The target is KH domain-containing, RNA-binding, signal transduction-associated protein 3.

Target sequence: IDKFQKGEGKEDEKYIDVVINKNMKLGQKVLIPVKQFPKFNFVGKLLGPRGNSLKRLQEETLTKMSILGKGSMRDKAKEEELRKSGEAKYFHLNDDLHVLIEVFAPPAEAYARMGHALEEIKKFLIP

Starting nanobody, numbered sequentially along the chain: EVQLVESGGGVVQPGGSLRLSCVASRITISKRLMAWYRQTPGNQRDWLATIGADGEKPYADSVKGRFTVSRDNAKNTVYLQMNSLRPEDTALYYCRDLNRNYWGQGTLVTVSS

In silico complex, binder last:
């Protein structure tokens, strides 16, 4: 929102904030605490029955959420195979397990969506 | 202090319709992320619908096709049109401003014959 063109104030040096409501992209990686709670199935909790918990979370917050990183795939042998393939879409498998939250919206709304998403996802990151 | 005031609740027969209103003061809703929730006794608030600045209007599966969210910027009001009401829609309905995380006081909807 800080696409500032010029100041408009005269006597007290006030400025009119000229806001161009162009969409921005926000991304946030949220670490899943598998080292603190190695026996807890966070991926299962996040997805919920038939993936419906994550689906609802994304719809409610108007965000895109992806479970990525080491341990994000159910088949661990397949995960390792894909990691070693070197393909760009699997580079995230070299990172610790996390949720990637993405927003594409005008600045004020983008921050509101991200803040709400972070608030809601915390509930799923506690055993 | 920001206030969100819901109204339009009442008693209605199954199959009926109601329109809830959420009037905002001390904020302008035109570019805000607004949402509707409902709560039955002993339960957490359930999300129903959101209305975003770009006109996106996602709905919970339980109300999709029956409920419509909208806003009137001139009246600084968000609406929830509820059609084909069912006894399980009986709840206290809340409006929420997600930009600042403010809640209204709620308006009661009772669906019974």
């Amino acid at each position: 929102i800080d696409k500032f063109q010029k100041g408009e104030g005269k006597e007290d040096e006030k400025y009119i904030d000229v806001v161009i409501n162009k969409n921005m992209k926000l991304g946030q990686k949220v670490l899943i605490p598998v080292k603190q709670f190695p026996k807890f199935n966070f991926v299962g909790k996040l997805l919920g029955p038939r993936g419906n918990s994550l689906k609802r979370l994304q719809e409610e917050t108007l965000t895109k959420m992806s479970i990525l990183g080491k341990g994000s795939m159910r088949d661990k042998a397949k995960e390792e195979e894909l990691r070693k393939s070197g393909e760009a879409k699997y580079f995230h498998l070299n990172d610790d397990l996390h949720v990637l939250i993405e927003v594409f919206a005008p600045p004020a709304e983008a921050y509101a969506r991200m803040g709400h998403a972070l608030e809601e996802i915390k509930k799923f990151l506690i055993p | 202090e920001v206030q969100l005031v819901e109204s339009g609740g009442g008693v209605v027969q199954p199959g009926g319709s109601l329109r809830l209103s959420c009037v905002a003061s001390r904020i302008t809703i035109s570019k805000r992320l607004m949402a509707w929730y409902r709560q039955t006794p002993g339960n957490q608030r359930d999300w129903l619908a959101t209305i975003g600045a770009d006109g996106e209007k996602p709905y919970a599966d339980s109300v999709k096709g029956r409920f419509t969210v909208s806003r009137d910027n001139a009246k600084n009001t968000v609406y929830l049109q509820m059609n084909s009401l069912r006894p399980e829609d009986t709840a206290l309905y809340y409006c929420r401003d997600l930009n600042r995380n403010y809640w209204g006081q709620g308006t009661l909807v009772t669906v019974s014959s």

Every structure and binding outcome here is a computed prediction, not a measurement.

## Mutant 1: positions 59 and 96

The complex with the binder bearing Y to V at position 59 and R to H at position 96 is predicted to be far looser than with the parent, our starting design. In CDR2, Y59 only grazes target E59, while in CDR3, R96 forms a salt bridge with target E119. The mutant cannot be placed reliably. A shorter, mostly neutral histidine would probably lose that bridge, though either edit could be responsible.

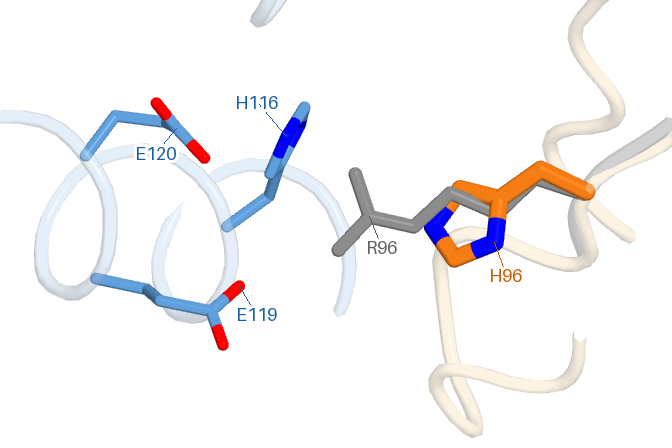
R to H at position 96, overlaid on the parent's pose, with the old side chain gray, the new one orange and target H116, E119 and E120 blue. Dashes in these pictures mark polar contacts in a single prediction; some don't hold up in repeat predictions, and the text doesn't count them.

## Mutant 2: position 31

Per the model, K to H at position 31 probably lowers affinity sharply. This CDR1 lysine has no steady partner on the target, yet the mutant loses its defined binding mode. The contacts do not explain why, and the parent stays.

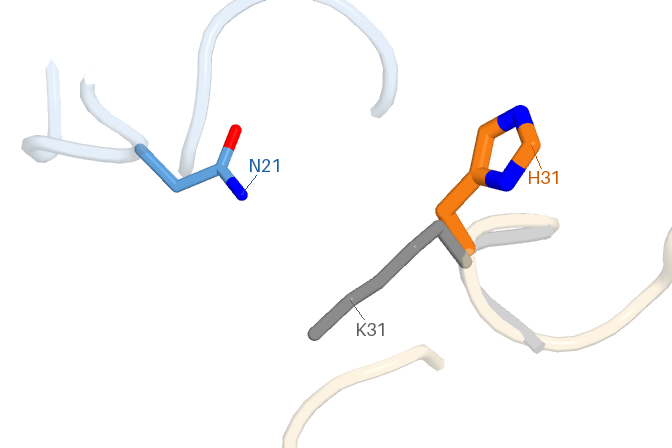
K to H at position 31, overlaid on the parent's pose, with target N21.

## Mutant 3: positions 53 and 99

The variant with A to S at position 53 and N to V at position 99 is a stronger predicted binder than the parent. In CDR2, serine keeps alanine's backbone hydrogen bond to target E109 and adds a side-chain bond, as a hydroxyl beside a carboxylate readily does. In CDR3, valine only brushes target A112, where asparagine rests more fully. Binder W47 and T50 also gain packing against target R56 and L62, respectively, although binder K64 nears the like-charged target K55. Neither edit is tested alone, and both carry forward.

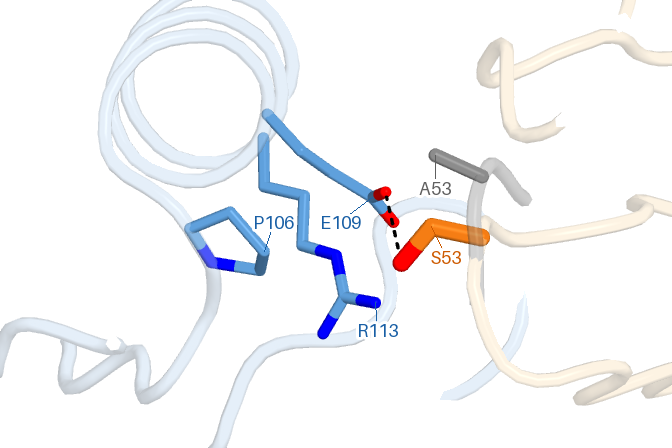
A to S at position 53, with target P106, E109 and R113.

## Mutant 4: position 33

With L to N at position 33, the modelled complex is likely much looser than with the parent. This CDR1 leucine lies against E109, A112 and R113 on a target helix. Asparagine gives no convincing placement, perhaps because a short amide cannot cover the nonpolar parts of those side chains.

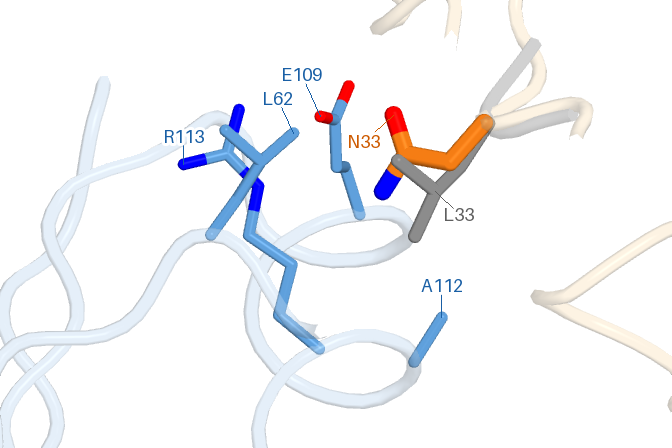
L to N at position 33, overlaid on the parent's pose, with target L62, E109, A112 and R113.

## Mutant 5: position 33

The model suggests that L to W at position 33 greatly lowers affinity. Leucine's seat on target E109, A112 and R113 gives way to an uncertain docking. Hydrophobicity alone seems insufficient here, and the broad indole may be the wrong shape.

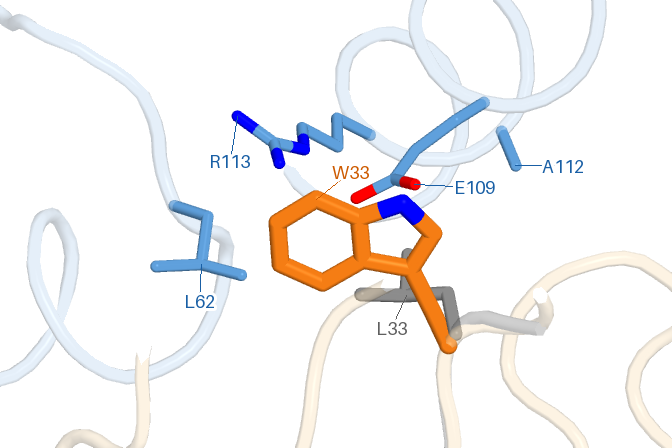
L to W at position 33, overlaid on the parent's pose, with target L62, E109, A112 and R113.

## Mutant 6: positions 58 and 100

The variant with P to F at position 58 and R to L at position 100 is expected to bind far more weakly than the parent. P58 in CDR2 sits against target E59 and L62, while R100 in CDR3 makes no lasting contact. The mutant has no trustworthy pose, so we cannot tell a poorly fitting ring from an indirect effect of losing arginine.

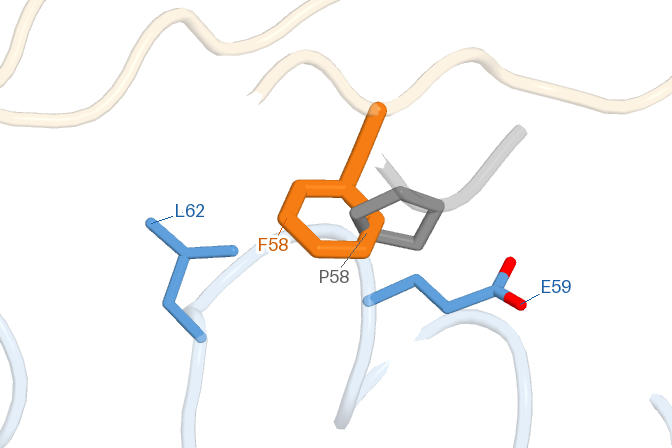
P to F at position 58, with target E59 and L62.

## Mutant 7: positions 98 and 99

The complex carrying L to Q at position 98 and V to W at position 99 is predicted to be far looser than the parent's. In CDR3, L98 leans on target H116 and V99 skims target A112. The mutant finds no settled orientation, which could reflect added polarity at 98, added bulk at 99, or both.

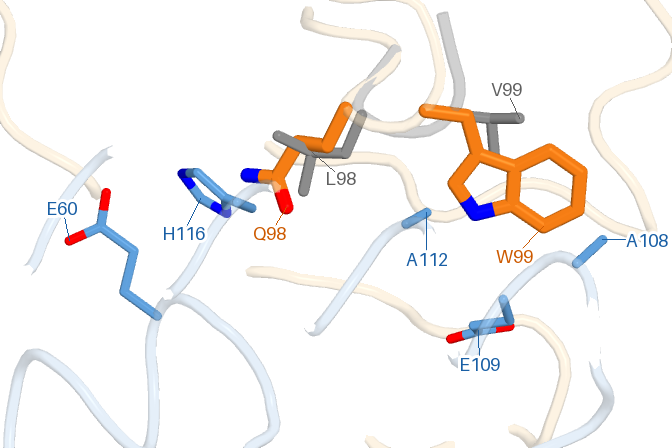
L to Q at position 98 and V to W at position 99, with target residues including A112 and H116.

## Mutant 8: positions 58 and 100

Per the model, P to H at position 58 with R to M at position 100 probably lowers affinity. Histidine retains proline's contacts with target E59 and L62, position 100 remains unengaged, and binder L33 even gains target L62. Nothing there explains the decline. Like mutant 6, this one removes binder R100, so position 58 cannot be singled out.

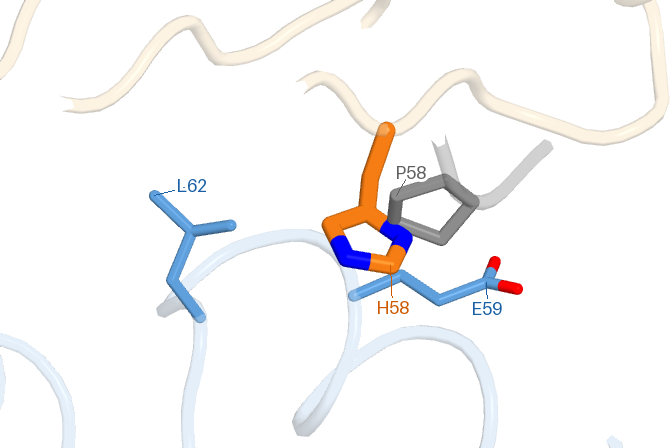
P to H at position 58, with target E59 and L62.

## Mutant 9: positions 59 and 98

The variant with Y to R at position 59 and L to P at position 98 is a weaker predicted binder than the parent. Position 59 still grazes target E59, and proline still meets target H116. Elsewhere, binder R96 trades a hydrogen bond to target H116 for a salt bridge with target E120, and target A112 packs against binder V99 instead of L33. Proline may be reshaping CDR3, though its effect is not isolated.

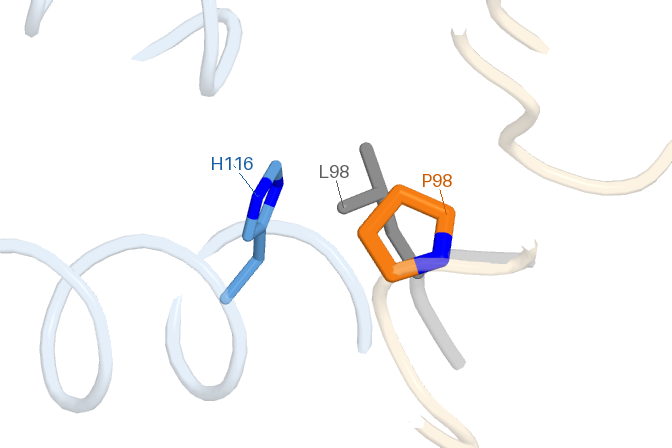
L to P at position 98, with the parent overlaid on the mutant's pose and target H116 shown.

## Mutant 10: position 33

With Y replacing L at position 33, the modelled complex is likely far tighter than with the parent. Tyrosine keeps leucine's packing against target E109, A112 and R113 and extends it to T61 and L62. It also hydrogen-bonds to the target's T61 backbone and to H116, which loses its bond to binder R96.

The ring apparently spans the gap between the target's helices and delivers a hydroxyl to polar partners. That would explain the series: leucine offers only packing, asparagine lacks reach, and tryptophan is wider and has no hydroxyl. This mutant becomes the parent.

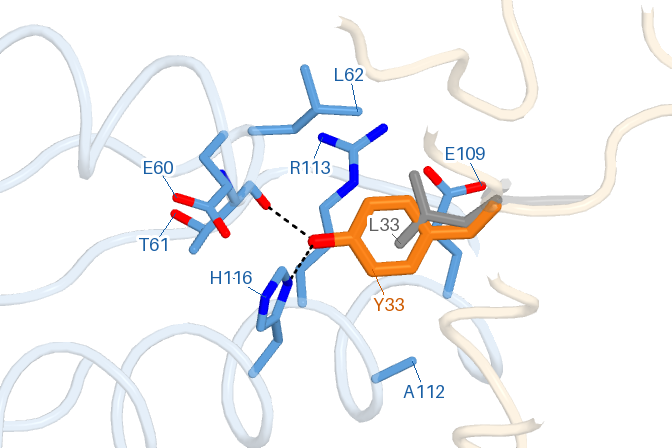
L to Y at position 33, with target T61, L62, E109, A112, R113 and H116.

## Mutant 11: positions 57 and 58

According to the model, K to I at position 57 with P to R at position 58 probably boosts affinity. Neither residue at 57 steadily engages the target, and arginine lies against target E59 and L62 as proline does. Nearby in CDR2, D54 gains a salt bridge with target R113 and replaces binder E56 as the acid close to target E109. The benefit may come from a loop adjustment, since R58 itself shows no salt bridge. Both edits carry forward.

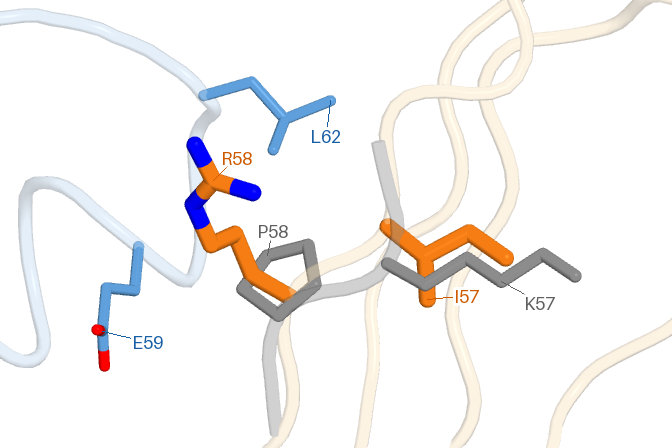
K to I at position 57 and P to R at position 58, with target E59 and L62.

## Mutant 12: positions 26 and 28

The variant with R to K at position 26 and T to N at position 28 is about equal to the parent in predicted binding. Neither CDR1 position holds a steady target contact before or after, which fits the neutral result. The edits are not kept.

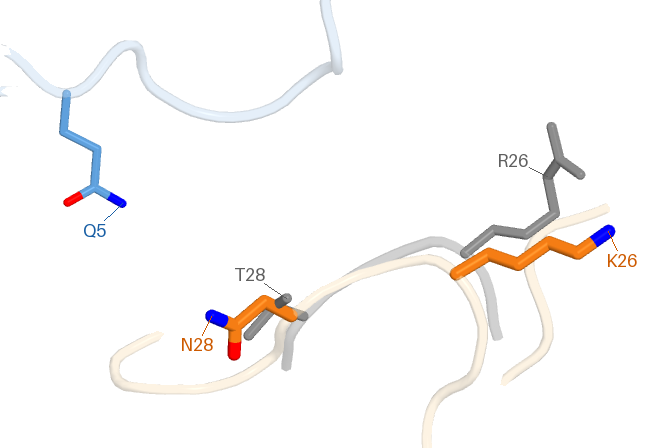
R to K at position 26 and T to N at position 28, with target Q5.

## Mutant 13: positions 28 and 30

The computed complex bearing T to N at position 28 and S to R at position 30 is likely about as tight as the parent's. Position 28 stays unengaged, and the longer arginine just reaches target Q5. Binder D54 is no longer close to target E109, but this brings no evident net benefit, so the parent stands.

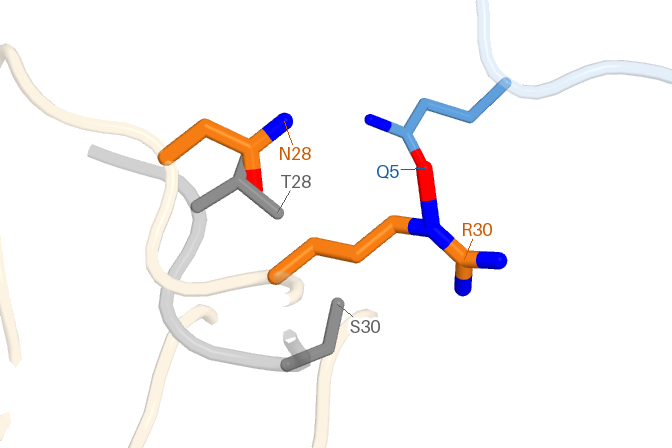
T to N at position 28 and S to R at position 30, with target Q5.

## Mutant 14: positions 53 and 54

Per the model, S to F at position 53 with D to E at position 54 probably lowers affinity. Phenylalanine rests against target A108 and E109 and keeps the backbone bond to E109, but serine's side-chain bond is gone. Glutamate lies against target P106, leaving both the repulsion from E109 and the bridge with R113. Binder Y33 and E56 lose packing with target E109 and L62, respectively. These losses seem to outweigh the gains, including a bridge from binder R96 to target E120.

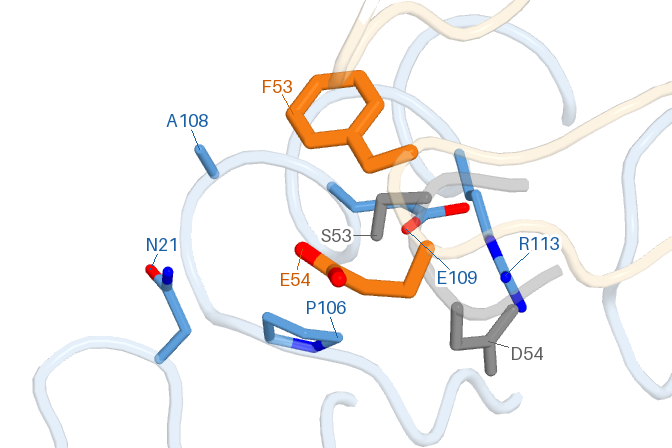
S to F at position 53 and D to E at position 54, with target P106, A108, E109 and R113.

## Mutant 15: positions 28 and 53

The variant with T to D at position 28 and S to D at position 53 is predicted to bind much more weakly than the parent. No dependable pose emerges. Binder T28 has no steady contact, so suspicion falls on 53, where a carboxylate replaces the hydroxyl bonded to target E109 and would presumably be repelled.

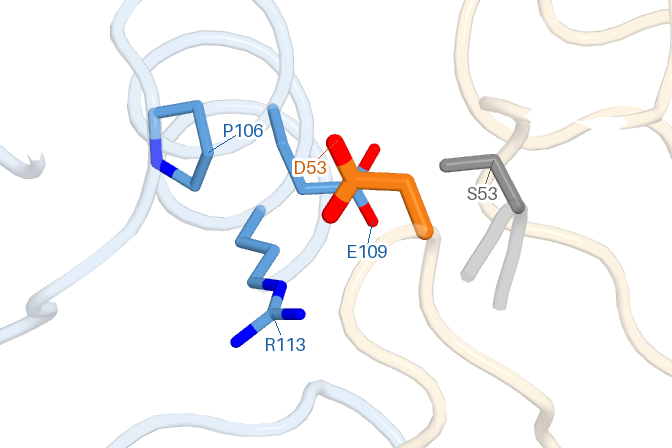
S to D at position 53, with target P106, E109 and R113.

## Mutant 16: positions 58 and 98

The complex with R to P at position 58 and L to V at position 98 is expected to be far looser than the parent's. Proline still contacts target E59 and L62, and valine still meets target H116. However, binder Y37 and E56 lose packing with target E60 and L62, respectively. In return, binder R96 bonds to target H116, V99 settles against target A112, and D54 leaves target E109. The binder may sit differently, but these mixed changes hardly explain so large a drop.

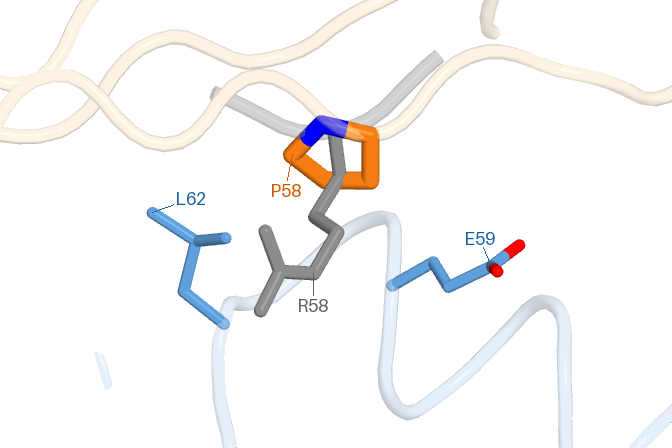
R to P at position 58, with target E59 and L62.

## Mutant 17: positions 54 and 56

The model indicates that D to W at position 54 with E to Y at position 56 lowers affinity steeply. Both CDR2 acids form salt bridges with target R113 in the parent, and E56 also lies against target L62. With aromatics there, the binder cannot be positioned with confidence, plausibly because charge pairing is lost and bulk added.

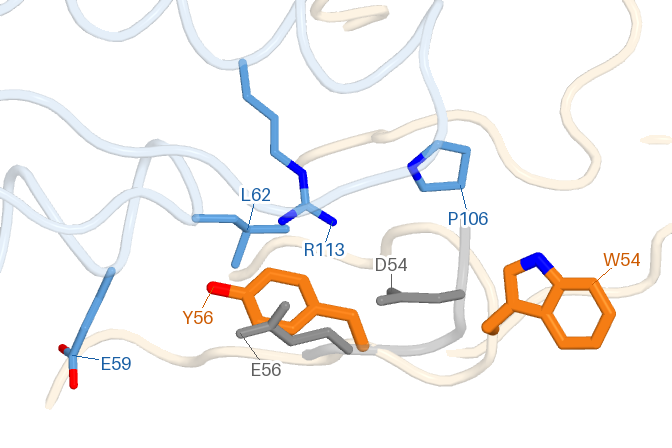
D to W at position 54 and E to Y at position 56, overlaid on the parent's pose, with target E59, L62, P106 and R113.

## Mutant 18: positions 53 and 58

The variant with S to E at position 53 and R to N at position 58 is a far weaker predicted binder than the parent. Glutamate touches target P106 and E109 and preserves the backbone bond, but presents E109 with a like charge instead of a hydroxyl. Asparagine keeps contact with target E59 and L62 and adds a bond to the E59 backbone, while binder Y33 loses packing with target T61. Repulsion at 53 would agree with mutant 15, although neither mutant isolates it.

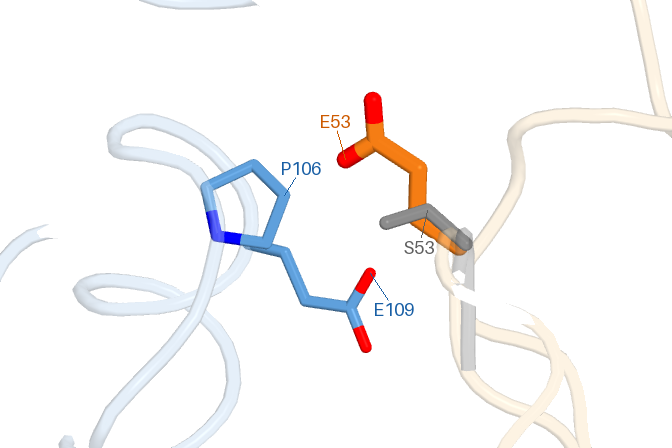
S to E at position 53, with target P106 and E109.

## Mutant 19: positions 28 and 33

With T to S at position 28 and Y to R at position 33, the modelled complex is likely far looser than with the parent. No clear binding mode survives. The edit at 28 is conservative and removes no steady contact, making 33 the likelier cause. A flexible cation probably cannot reproduce tyrosine's packing and its bonds to target T61 and H116, and may be repelled by target R113.

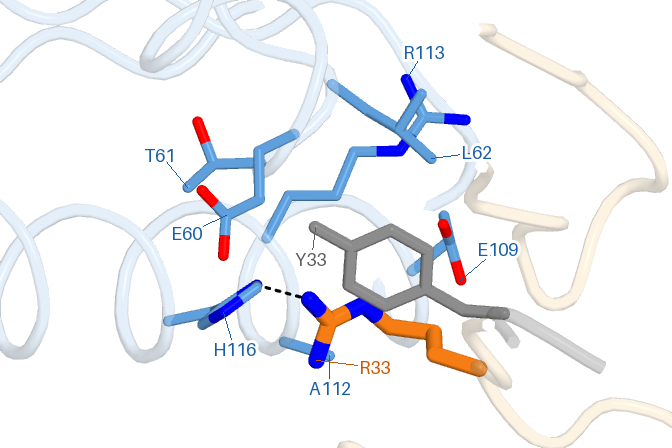
Y to R at position 33, with target T61, L62, E109, A112, R113 and H116.

## The resulting design

The best design is mutant 11, predicted to bind far better than the start and modelled with a confident interface. It carries L to Y at position 33, A to S at position 53, K to I at position 57, P to R at position 58 and N to V at position 99.

Final sequence: EVQLVESGGGVVQPGGSLRLSCVASRITISKRYMAWYRQTPGNQRDWLATIGSDGEIRYADSVKGRFTVSRDNAKNTVYLQMNSLRPEDTALYYCRDLVRNYWGQGTLVTVSS

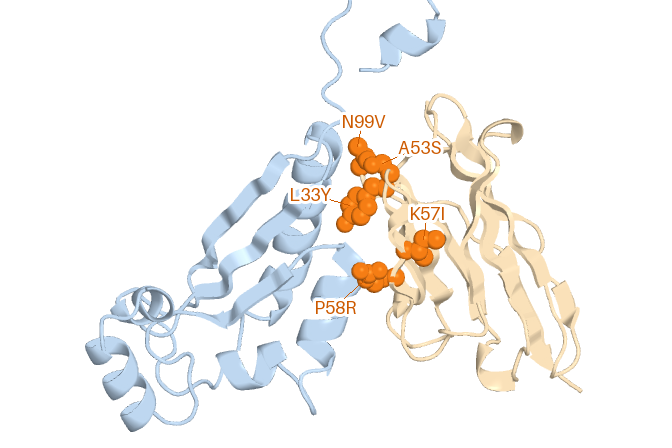
The whole final complex, with the target pale blue, the binder pale orange and side chains that differ from the start as orange spheres.

## What this target wants

The predictions most clearly favor tyrosine at binder position 33, linking target T61 and L62 to the helix carrying E109 through H116. In CDR2, they favor a small hydrogen-bond donor at 53 for target E109, acids at 54 and 56 for target R113, and arginine at 58 against target E59 and L62. Those preferences rest on paired edits, and I57 and V99 may either contribute or simply ride along.

In CDR3, the favored design keeps R96 paired with target E119 and L98 against target H116. Several contacts are modelled but never tested by an edit: binder Y37 and T50 hydrogen-bond to target E60, binder W47 covers target R56, E59 and E60, and binder D61 pairs with target K55.

The predictions argue against asparagine, tryptophan and probably arginine at 33, and against histidine at 31 despite the lack of a steady contact there. With less certainty about the individual edits, they discourage acids or a bulky ring at 53, aromatics at 54 and 56, and replacing R96, L98 or R100. The edits in mutants 12 and 13, at 26, 28 and 30, are tolerated but bring no predicted gain.